Researcher: A phenylalanine stands out from a helix of the target, among mostly charged and polar neighbours. The protein is 50S ribosomal protein L22 from Candidatus Berkelbacteria, possibly just one domain of it, and the binder is a nanobody.

The target sequence is: MKTINITKRYAKIAPRKIRIVGYEIKYLTIEKAQRKLFLIKKYGARILEKMLSNGINILNEKNLEKNDFVISAIRADQGPALKRHIPRSRGRTSPLKKFQSHITIELSKK

The starting nanobody is: QVQLAESGGGLVQAGGSLRLSCAASGRSISGYIMGWFRQAPGKERDFVAGIHRSGRDTYYADSVKGRFTITRDNYKNTLYLQMDSLKPEDTAVYYCKGSGLIPEAGSVLDVWGQGTLVTVSS

Structure prediction before any mutation:
């Protein structure tokens, strides 16, 4: 069975936010997923759309048709957090964590 | 920011052709996914066609495959929809959509045109 993996490391988004969008497109054909990602008004959808576009380029380089593939998995693993401090009054700051994700899209032949 | 203006709609007989244009202003569309949607009276807005940033990857609703062709000219900042073999069921207001993001802000940037009416008579 032919599979293609697309990975983006250190994406500036929490894993949960990717997984929510990923559930919307899992098991769809690439074309149906493209349509859905185009409509979803969330930052995670734009990240996944860019990754899917890269996957399509890989398929084209290998002379494979995108219409033969479905999205078989989307995984979001926690990456390193970015620690920041938000300015507050009286010279204080508050800690803030900005989560990152390592995202994998798996494309499998129908 | 970015504004989209559709043109080229009109009345056409079944079997005829029309070419829609979507002129963008304010920003280059080179970083945007672009697409066409349509809305018939009393119905929800339906997807018609989409085209990726490079112009090479396109995708279509099943009802229009083989009859409609989406293209983009990033130099002219314009999106096109060539509609051939038109049928009465293609009658709708056609909307142009652009979808992008602002990476520094972590936010989406979606924009719709105001629409152009296409009427296909029997």
């Amino acid at each position: 069975m032919k599979t293609i993996n697309i990975t983006k490391r250190y994406a500036k988004i929490a894993p949960r936010k990717i997984r929510i969008v990923g559930y919307e497109i899992k098991y769809l054909t690439i074309e149906k997923a493209q349509r859905k990602l185009f409509l979803i008004k969330k930052y995670g959808a734009r990240i996944l759309e860019k990754m899917l576009s890269n996957g399509i380029n890989i398929l084209n380089e290998k002379n494979l048709e995108k219409n033969d593939f479905v999205i078989s998995a989307i995984r979001a693993d926690q990456g390193p957090a970015l620690k920041r401090h938000i300015p507050r009054s009286r010279g204080r700051t508050s800690p803030l964590k900005k989560f990152q994700s390592h995202i994998t899209i798996e494309l499998s032949k129908k | 920011q970015v504004q989209l203006a559709e043109s080229g709609g009109g009345l056409v007989q079944a079997g005829g052709s029309l070419r829609l244009s979507c002129a963008a202003s304010g920003r280059s569309i080179s970083g945007y996914i672009m697409g066409w949607f349509r809305q018939a009276p009393g119905k929800e807005r339906d997807f018609v066609a989409g085209i990726h940033r490079s112009g090479r990857d396109t995708y279509y609703a099943d009802s229009v495959k083989g009859r409609f062709t989406i293209t983009r000219d990033n130099y002219k900042n314009t999106l096109y929809l060539q509609m051939d073999s038109l049928k009465p069921e293609d009658t709708a207001v056609y909307y142009c959509k652009g979808s992008g993001l602002i990476p520094e802000a972590g936010s989406v940037l979606d924009v719709w045109g105001q629409g152009t009416l296409v009427t296909v008579s029997s």

How do they meet?

Modeller: Every structure and outcome here is a computed prediction, with no laboratory measurement behind it. Numbering runs sequentially along each chain, without an antibody scheme.

That phenylalanine is target Phe38, surrounded by binder Ile33, Phe37, Phe47, Lys97 and Ser99. The binder's CDR2 loop lies against target Glu31, Gln34, Glu49 and Lys66, while CDR3 covers target Tyr43 and Arg46. Every swap is in the binder and is compared with the incumbent, the best design so far.

Researcher: If we make Met34→Asn, do we lose affinity?

Modeller: Yes, predicted affinity falls sharply. Met34, in CDR1, only grazes target Phe38, yet asparagine leaves no reliable pose. This position usually points into a nanobody's core, so a polar side chain may unsettle the loop's support.

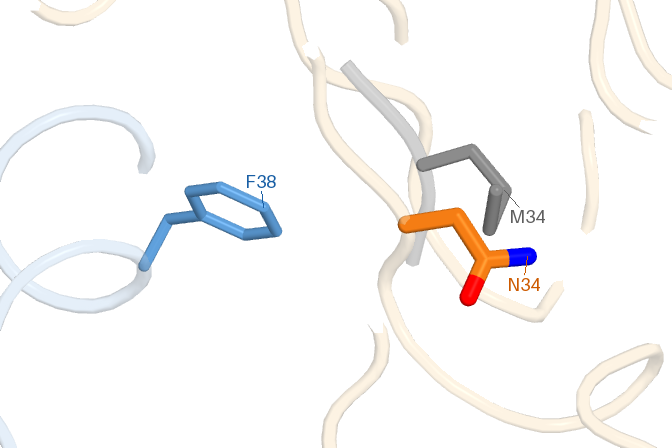
Met34→Asn near target Phe38, with the old side chain gray, the new one orange and target residues blue. Here and below, any dashes link polar atoms that lie close in one sampled model; a bond that most other predictions lack is treated as absent in the text.

Researcher: Rank Asp57→Tyr against the incumbent: which should bind more strongly?

Modeller: The incumbent, by a wide predicted margin. Asp57, in CDR2, hydrogen-bonds to target Gln34, rests against Ile56 and forms a salt bridge with Lys66. With tyrosine, the complex has no dependable arrangement. A bulky neutral ring probably cannot replace a compact carboxylate serving two polar partners.

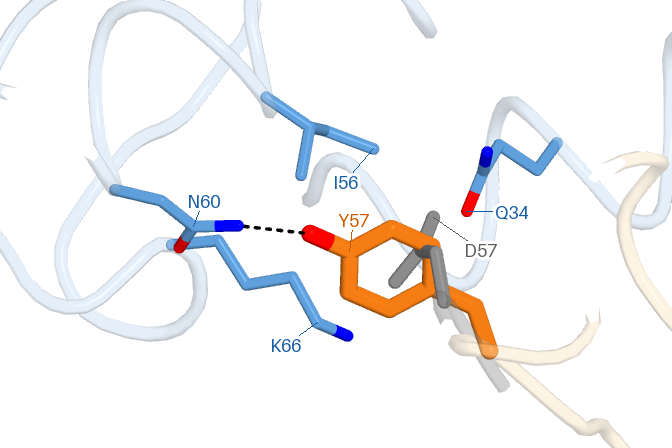
Asp57→Tyr with target Gln34, Ile56, Asn60 and Lys66.

Researcher: True or false: His52→Glu + Gly100→Leu would favor binding.

Modeller: False; it is predicted to disfavor binding heavily. His52, in CDR2, hydrogen-bonds to target Gln34 and Glu49, while Gly100, in CDR3, just brushes target Arg46. The variant finds no convincing pose. Glutamate might repel target Glu49, or leucine might crowd the loop; the pair doesn't separate these possibilities.

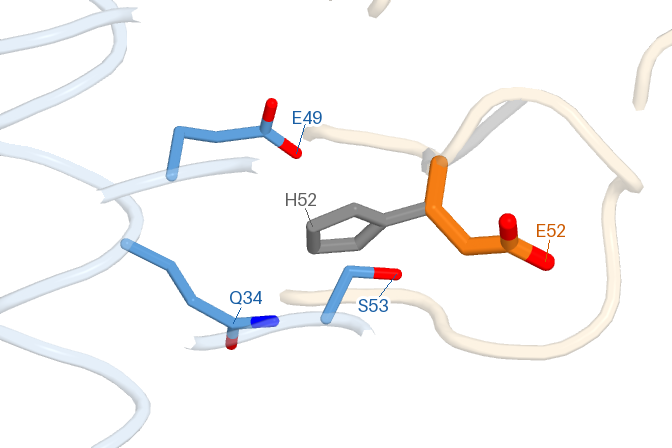
His52→Glu, overlaid on the earlier design's pose, with target Gln34, Glu49 and Ser53.

Researcher: Tell me whether Gly106→Arg loses or gains affinity.

Modeller: It gains predicted affinity and becomes the incumbent. Gly106, in CDR3, scarcely reaches target Tyr43. Arginine lies against target Lys12, Tyr43 and Lys98, and hydrogen-bonds to the backbone of target Lys12 and Phe99. Its long stem offers packing surface and its tip donates hydrogen bonds, which apparently outweighs the nearby positive charge of target Lys98.

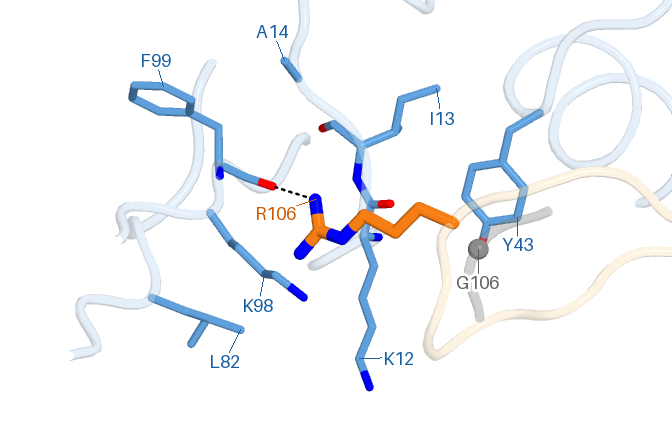
Gly106→Arg with target Lys12, Tyr43, Lys98 and Phe99.

Researcher: Is Lys97→Arg + Asp110→Leu neutral as far as binding goes?

Modeller: No, it's modelled as detrimental. Both positions are in CDR3. Arginine keeps the lysine's packing and backbone hydrogen bond with target Phe38, and avoids its close approach to positive target Arg46. Leucine, however, trades the aspartate's salt bridge with target Arg46 for packing against Lys41. Other contacts shift, and binder Thr58 loses its backbone hydrogen bond to target Lys66. The missing salt bridge is a plausible cost, though neither swap is isolated.

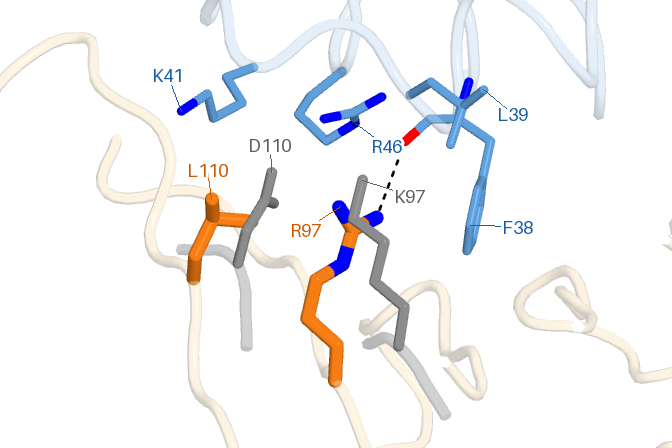
Lys97→Arg + Asp110→Leu with target Phe38, Leu39, Lys41 and Arg46.

Researcher: If we make Tyr59→Phe, does affinity drop?

Modeller: No, predicted affinity rises, and this design takes over, with Arg106 retained. Tyr59, in CDR2, lies along target Glu31, Gln34 and Arg35. Phenylalanine keeps those contacts and also reaches target Phe38. The tyrosine shows no hydrogen bond to the target, so shedding its hydroxyl may let the ring settle closer at little cost.

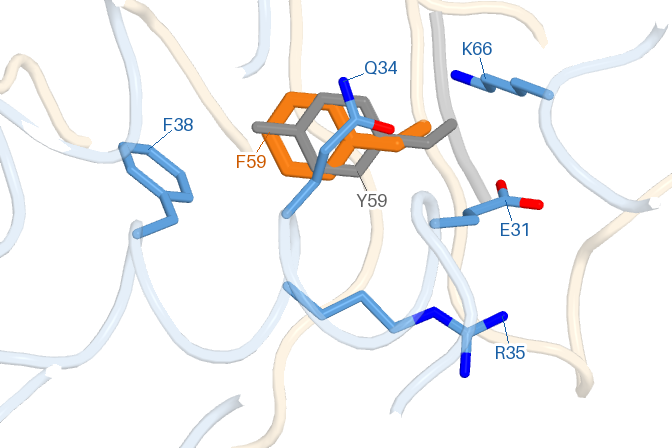
Tyr59→Phe with target Glu31, Gln34, Arg35 and Phe38.

Researcher: Which ranks higher for binding, Gly35→Asn or the incumbent?

Modeller: The incumbent is predicted to bind far more strongly. Gly35, in CDR1, makes only glancing contact with target Phe38, and asparagine leaves the docking unresolved. Glycine's lack of a side chain may be what makes room for the target's ring.

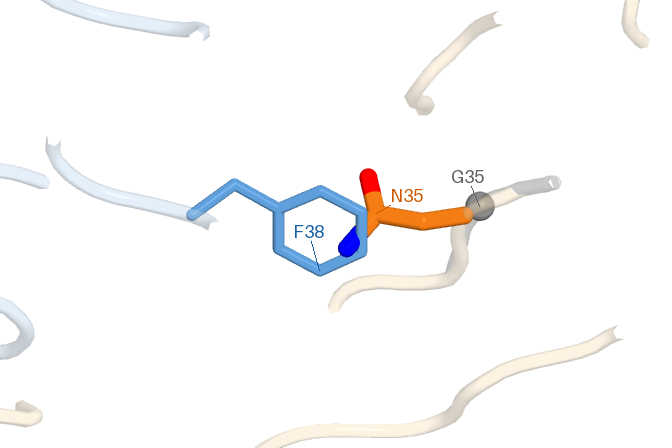
Gly35→Asn, overlaid on the earlier design's pose, with target Phe38.

Researcher: True or false: Thr58→Tyr + Pro103→Leu would help binding.

Modeller: False; predicted binding is weaker. In CDR2, position 58 keeps its backbone hydrogen bond to target Lys66. In CDR3, proline's faint contact with target Tyr43 gives way to leucine packing on target Lys12. These contacts don't explain the decline, though losing proline could loosen the loop.

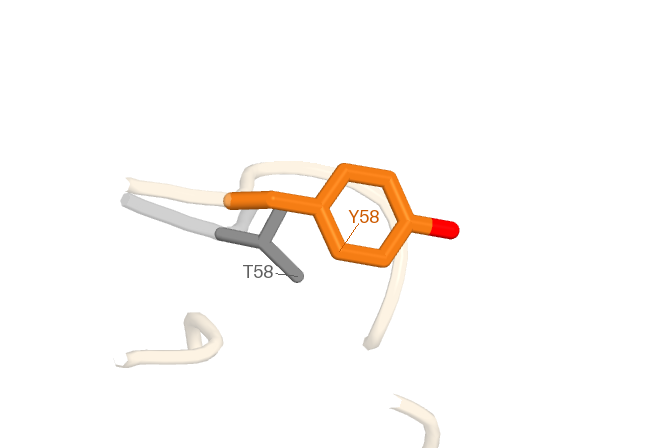
Thr58→Tyr, with no target residue near enough to be drawn.

Researcher: Does Phe59→Asn lose or gain affinity?

Modeller: It loses a great deal, by prediction. The ring spans target Glu31, Gln34, Arg35 and Phe38, whereas asparagine yields no trustworthy pose. A short polar amide presumably offers too little surface to cover that stretch of helix.

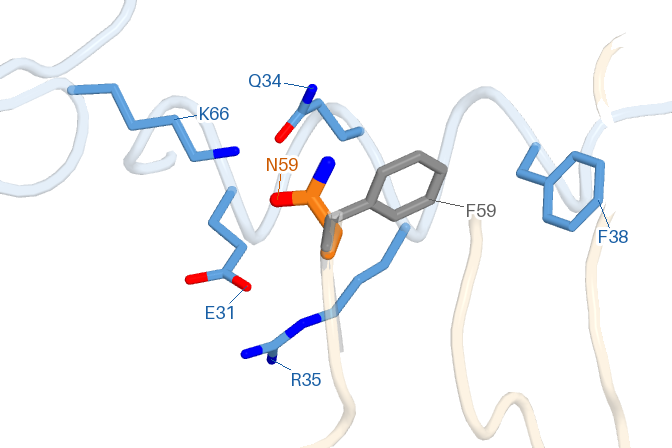
Phe59→Asn, overlaid on the earlier design's pose, with target Glu31, Gln34, Arg35 and Phe38.

Researcher: Is Phe59→Ser a neutral change?

Modeller: No, it's predicted to be severely detrimental. The ring's packing from target Glu31 to Phe38 again gives way to an uncertain complex. Although much of this patch is polar, the binder seems to rely on covering the carbon portions of those side chains, which tiny serine cannot do.

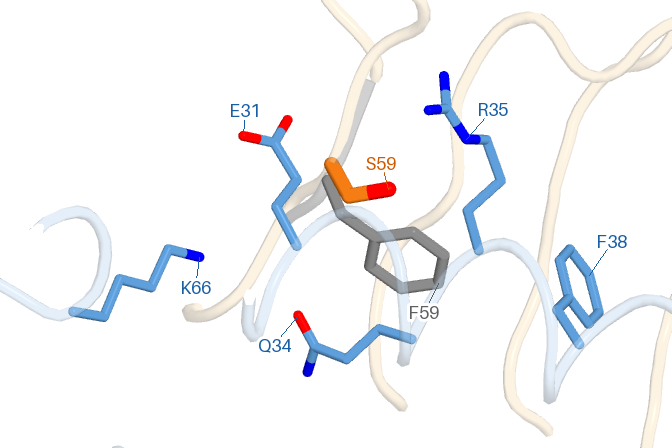
Phe59→Ser with target Glu31, Gln34, Arg35 and Phe38.

Researcher: If we make Gly100→Ser + Leu101→Met, do we lose affinity?

Modeller: No, the prediction is a gain, so both swaps join Phe59 and Arg106 in the incumbent. Within CDR3, serine skims target Arg46 as glycine does, and methionine packs against target Tyr43 and Arg46 as leucine does. The unchanged partners leave the gain unexplained. Serine might steady the loop, or flexible methionine might fit more closely, but neither can take the credit alone.

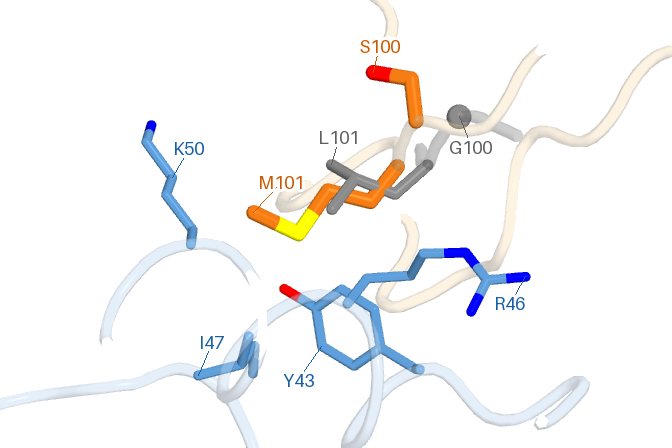
Gly100→Ser + Leu101→Met with target Tyr43, Arg46, Ile47 and Lys50.

Researcher: Rank Phe59→Ile against the incumbent.

Modeller: The incumbent is expected to bind more strongly. Isoleucine still touches target Glu31, Gln34 and Arg35 but misses Phe38. Nearby framework contacts also go: binder Tyr60's backbone hydrogen bonds with target Glu31 and Arg35, and binder Asp62's salt bridge with target Arg35. The ring may help seat this whole edge of the nanobody.

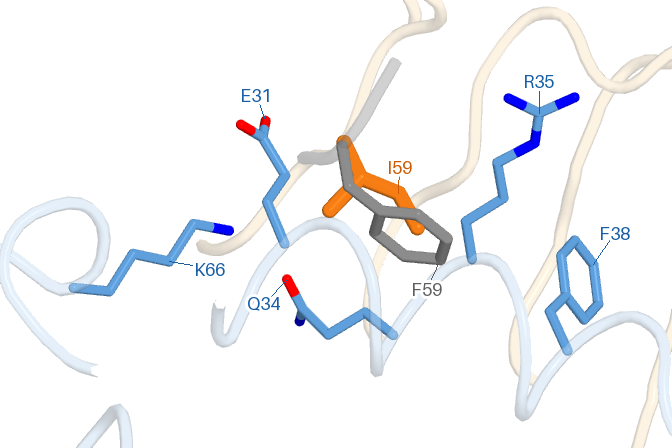
Phe59→Ile with target Glu31, Gln34, Arg35 and Phe38.

Researcher: True or false: Thr58→Leu + Phe59→Glu would favor binding.

Modeller: False; predicted binding is much weaker. Position 58 loses its backbone hydrogen bond to target Lys66. Glutamate packs against only target Glu31 and Gln34, bringing negative charges together. Binder Tyr60 lets go of target Glu31, and binder His52 shifts from target Ser53 toward Glu49. Repulsion and lost packing probably both contribute, but the swaps' shares are unknown.

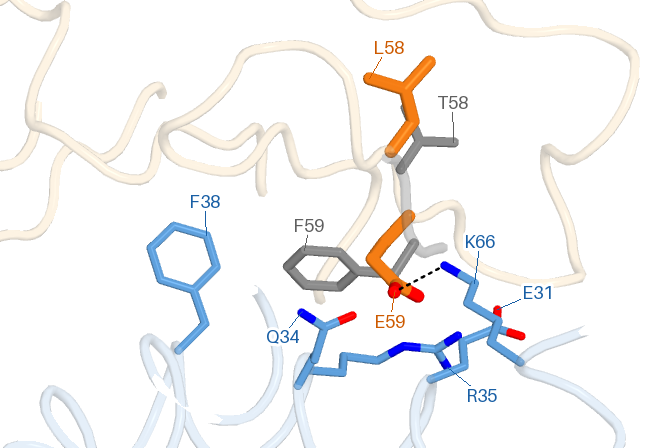
Thr58→Leu + Phe59→Glu with target Glu31, Gln34, Arg35, Phe38 and Lys66.

Researcher: Tell me whether Gly35→Lys gains or loses affinity.

Modeller: It loses heavily in the prediction. Where glycine sits lightly beside target Phe38, lysine allows no credible placement of the binder. Since a neutral amide and a long cation both fare badly here, lack of space is a likely shared cause.

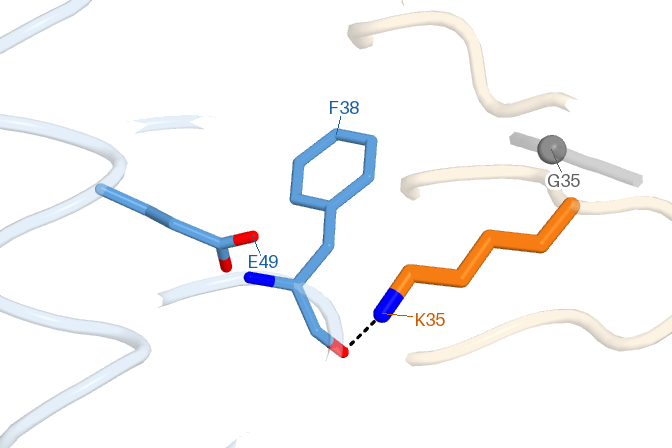
Gly35→Lys with target Phe38 and Glu49.

Researcher: Is Ser99→Arg neutral for binding?

Modeller: No, it's modelled as very detrimental. Ser99, in CDR3, touches target Phe38 and hydrogen-bonds to Arg46. Arginine gives up that bond but keeps the packing, adding backbone hydrogen bonds to target Leu37, Phe38 and Ile40 and a salt bridge with Glu49. Meanwhile binder Arg53 loses its own bridge to target Glu49 and ends up near positive target Arg46. The newcomer seems to take a neighbour's partner, so its extra contacts may come at the expense of the surrounding network.

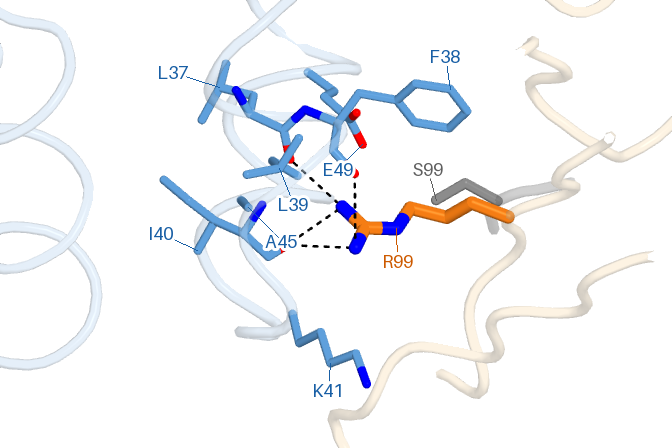
Ser99→Arg with target Leu37, Phe38, Ile40 and Glu49.

Researcher: If we make Phe59→Leu, do we lose affinity?

Modeller: Yes, predicted affinity falls steeply. Of the ring's partners, leucine keeps only target Gln34. Binder Tyr60 loses its backbone hydrogen bond to target Glu31, while binder His52 gains a hydrogen bond to target Glu49. Leucine is as greasy as isoleucine yet covers less of the helix, suggesting that shape matters alongside hydrophobicity.

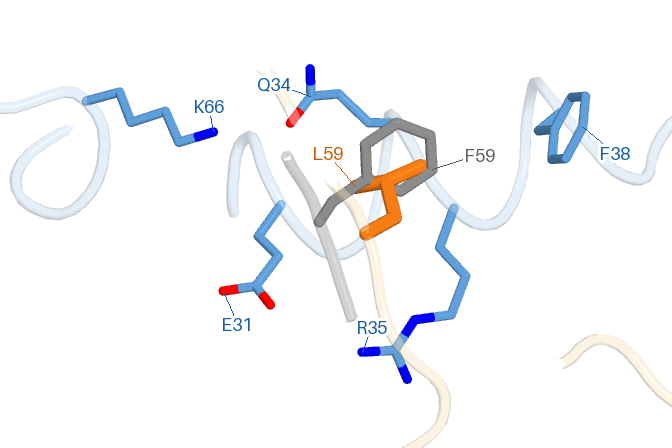
Phe59→Leu with target Glu31, Gln34, Arg35 and Phe38.

Researcher: Which should bind more strongly, Met101→Leu + Arg106→Glu or the incumbent?

Modeller: The incumbent comes out ahead in the prediction. Leucine preserves methionine's packing on target Tyr43 and Arg46. Glutamate keeps only target Tyr43, losing arginine's packing on Lys12 and Lys98 and its backbone hydrogen bonds. An acid might seem suited to nearby lysines, but no salt bridge appears, and a carboxylate cannot donate hydrogen bonds. That probably matters, although the leucine could contribute too.

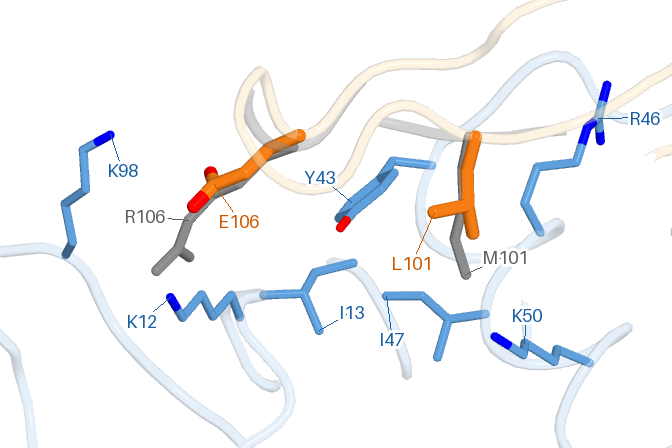
Met101→Leu + Arg106→Glu with target Lys12, Tyr43, Arg46 and Lys98.

Researcher: True or false: with Ser100 and Met101 now in place, Gly35→Asn would favor binding.

Modeller: False; it is again predicted to disfavor binding strongly. Glycine's light touch on target Phe38 is replaced by no settled pose at all. The altered CDR3 apparently creates no extra room here.

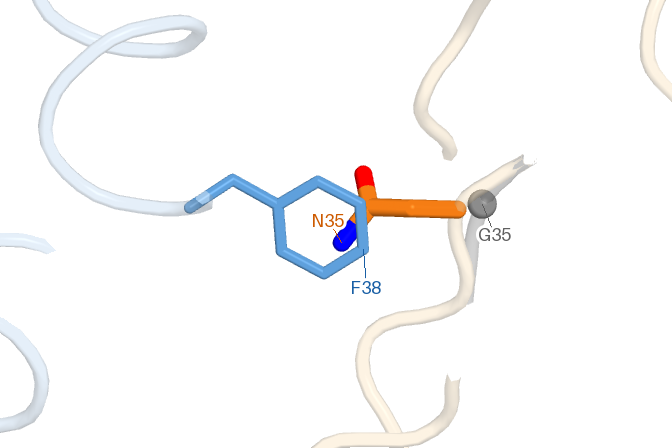
Gly35→Asn, overlaid on the earlier design's pose, beside target Phe38.

Researcher: Does Phe59→His lose or gain affinity?

Modeller: It loses predicted affinity. Histidine keeps the packing on target Glu31, Gln34 and Arg35 but not Phe38, much as tyrosine and isoleucine do. Its flat ring probably preserves part of the fit, while being smaller and more polar than phenylalanine's.

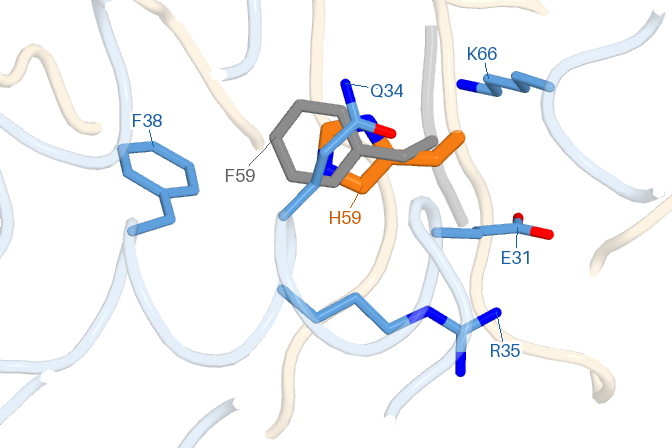
Phe59→His with target Glu31, Gln34, Arg35 and Phe38.

Researcher: Which design is best overall?

Modeller: The one carrying Tyr59→Phe + Gly100→Ser + Leu101→Met + Gly106→Arg. Its predicted binding is far better than the starting nanobody's, and its interface is modelled with confidence.

Its sequence is: QVQLAESGGGLVQAGGSLRLSCAASGRSISGYIMGWFRQAPGKERDFVAGIHRSGRDTFYADSVKGRFTITRDNYKNTLYLQMDSLKPEDTAVYYCKGSSMIPEARSVLDVWGQGTLVTVSS

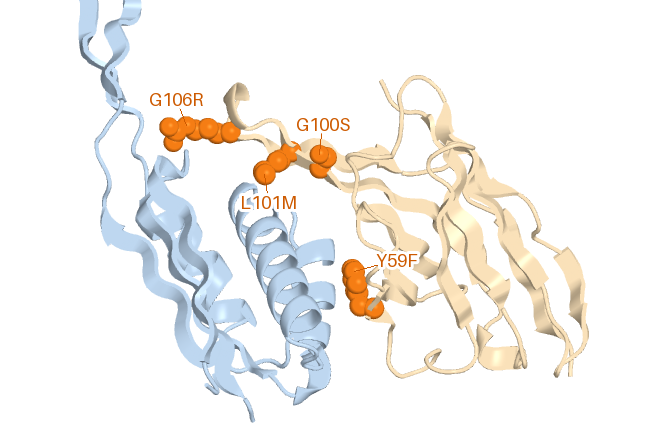
The whole final complex, with the target pale blue, the binder pale orange and side chains that differ from the start as orange spheres.

Researcher: What does this target want from a binder?

Modeller: The predictions favor a snug enclosure for target Phe38, built from binder Ile33, Phe37, Phe47, Lys97 and Ser99, with Gly35 apparently leaving room. They favor phenylalanine at binder position 59, the only residue tried there that is seen to span target Glu31, Gln34, Arg35 and Phe38.

Around that centre, the best design pairs charges: binder Arg53 with target Glu49, binder Asp57 with target Lys66, binder Asp62 with target Arg35, binder Lys65 with target Glu31, and binder Asp110 with target Arg46. Binder His52 adds hydrogen bonds to target Gln34 and Ser53. In CDR3, the predictions favor Ser100 and Met101 as a pair beside target Arg46, and a long hydrogen-bond donor, Arg106, reaching the target backbone at Lys12 and Phe99.

Within the binder, they argue against adding a side chain at 35, making 34 polar, replacing the acid at 57 with a bulky ring, putting small, branched or polar residues at 59, and inserting a long cation at 99 that competes for an existing salt bridge.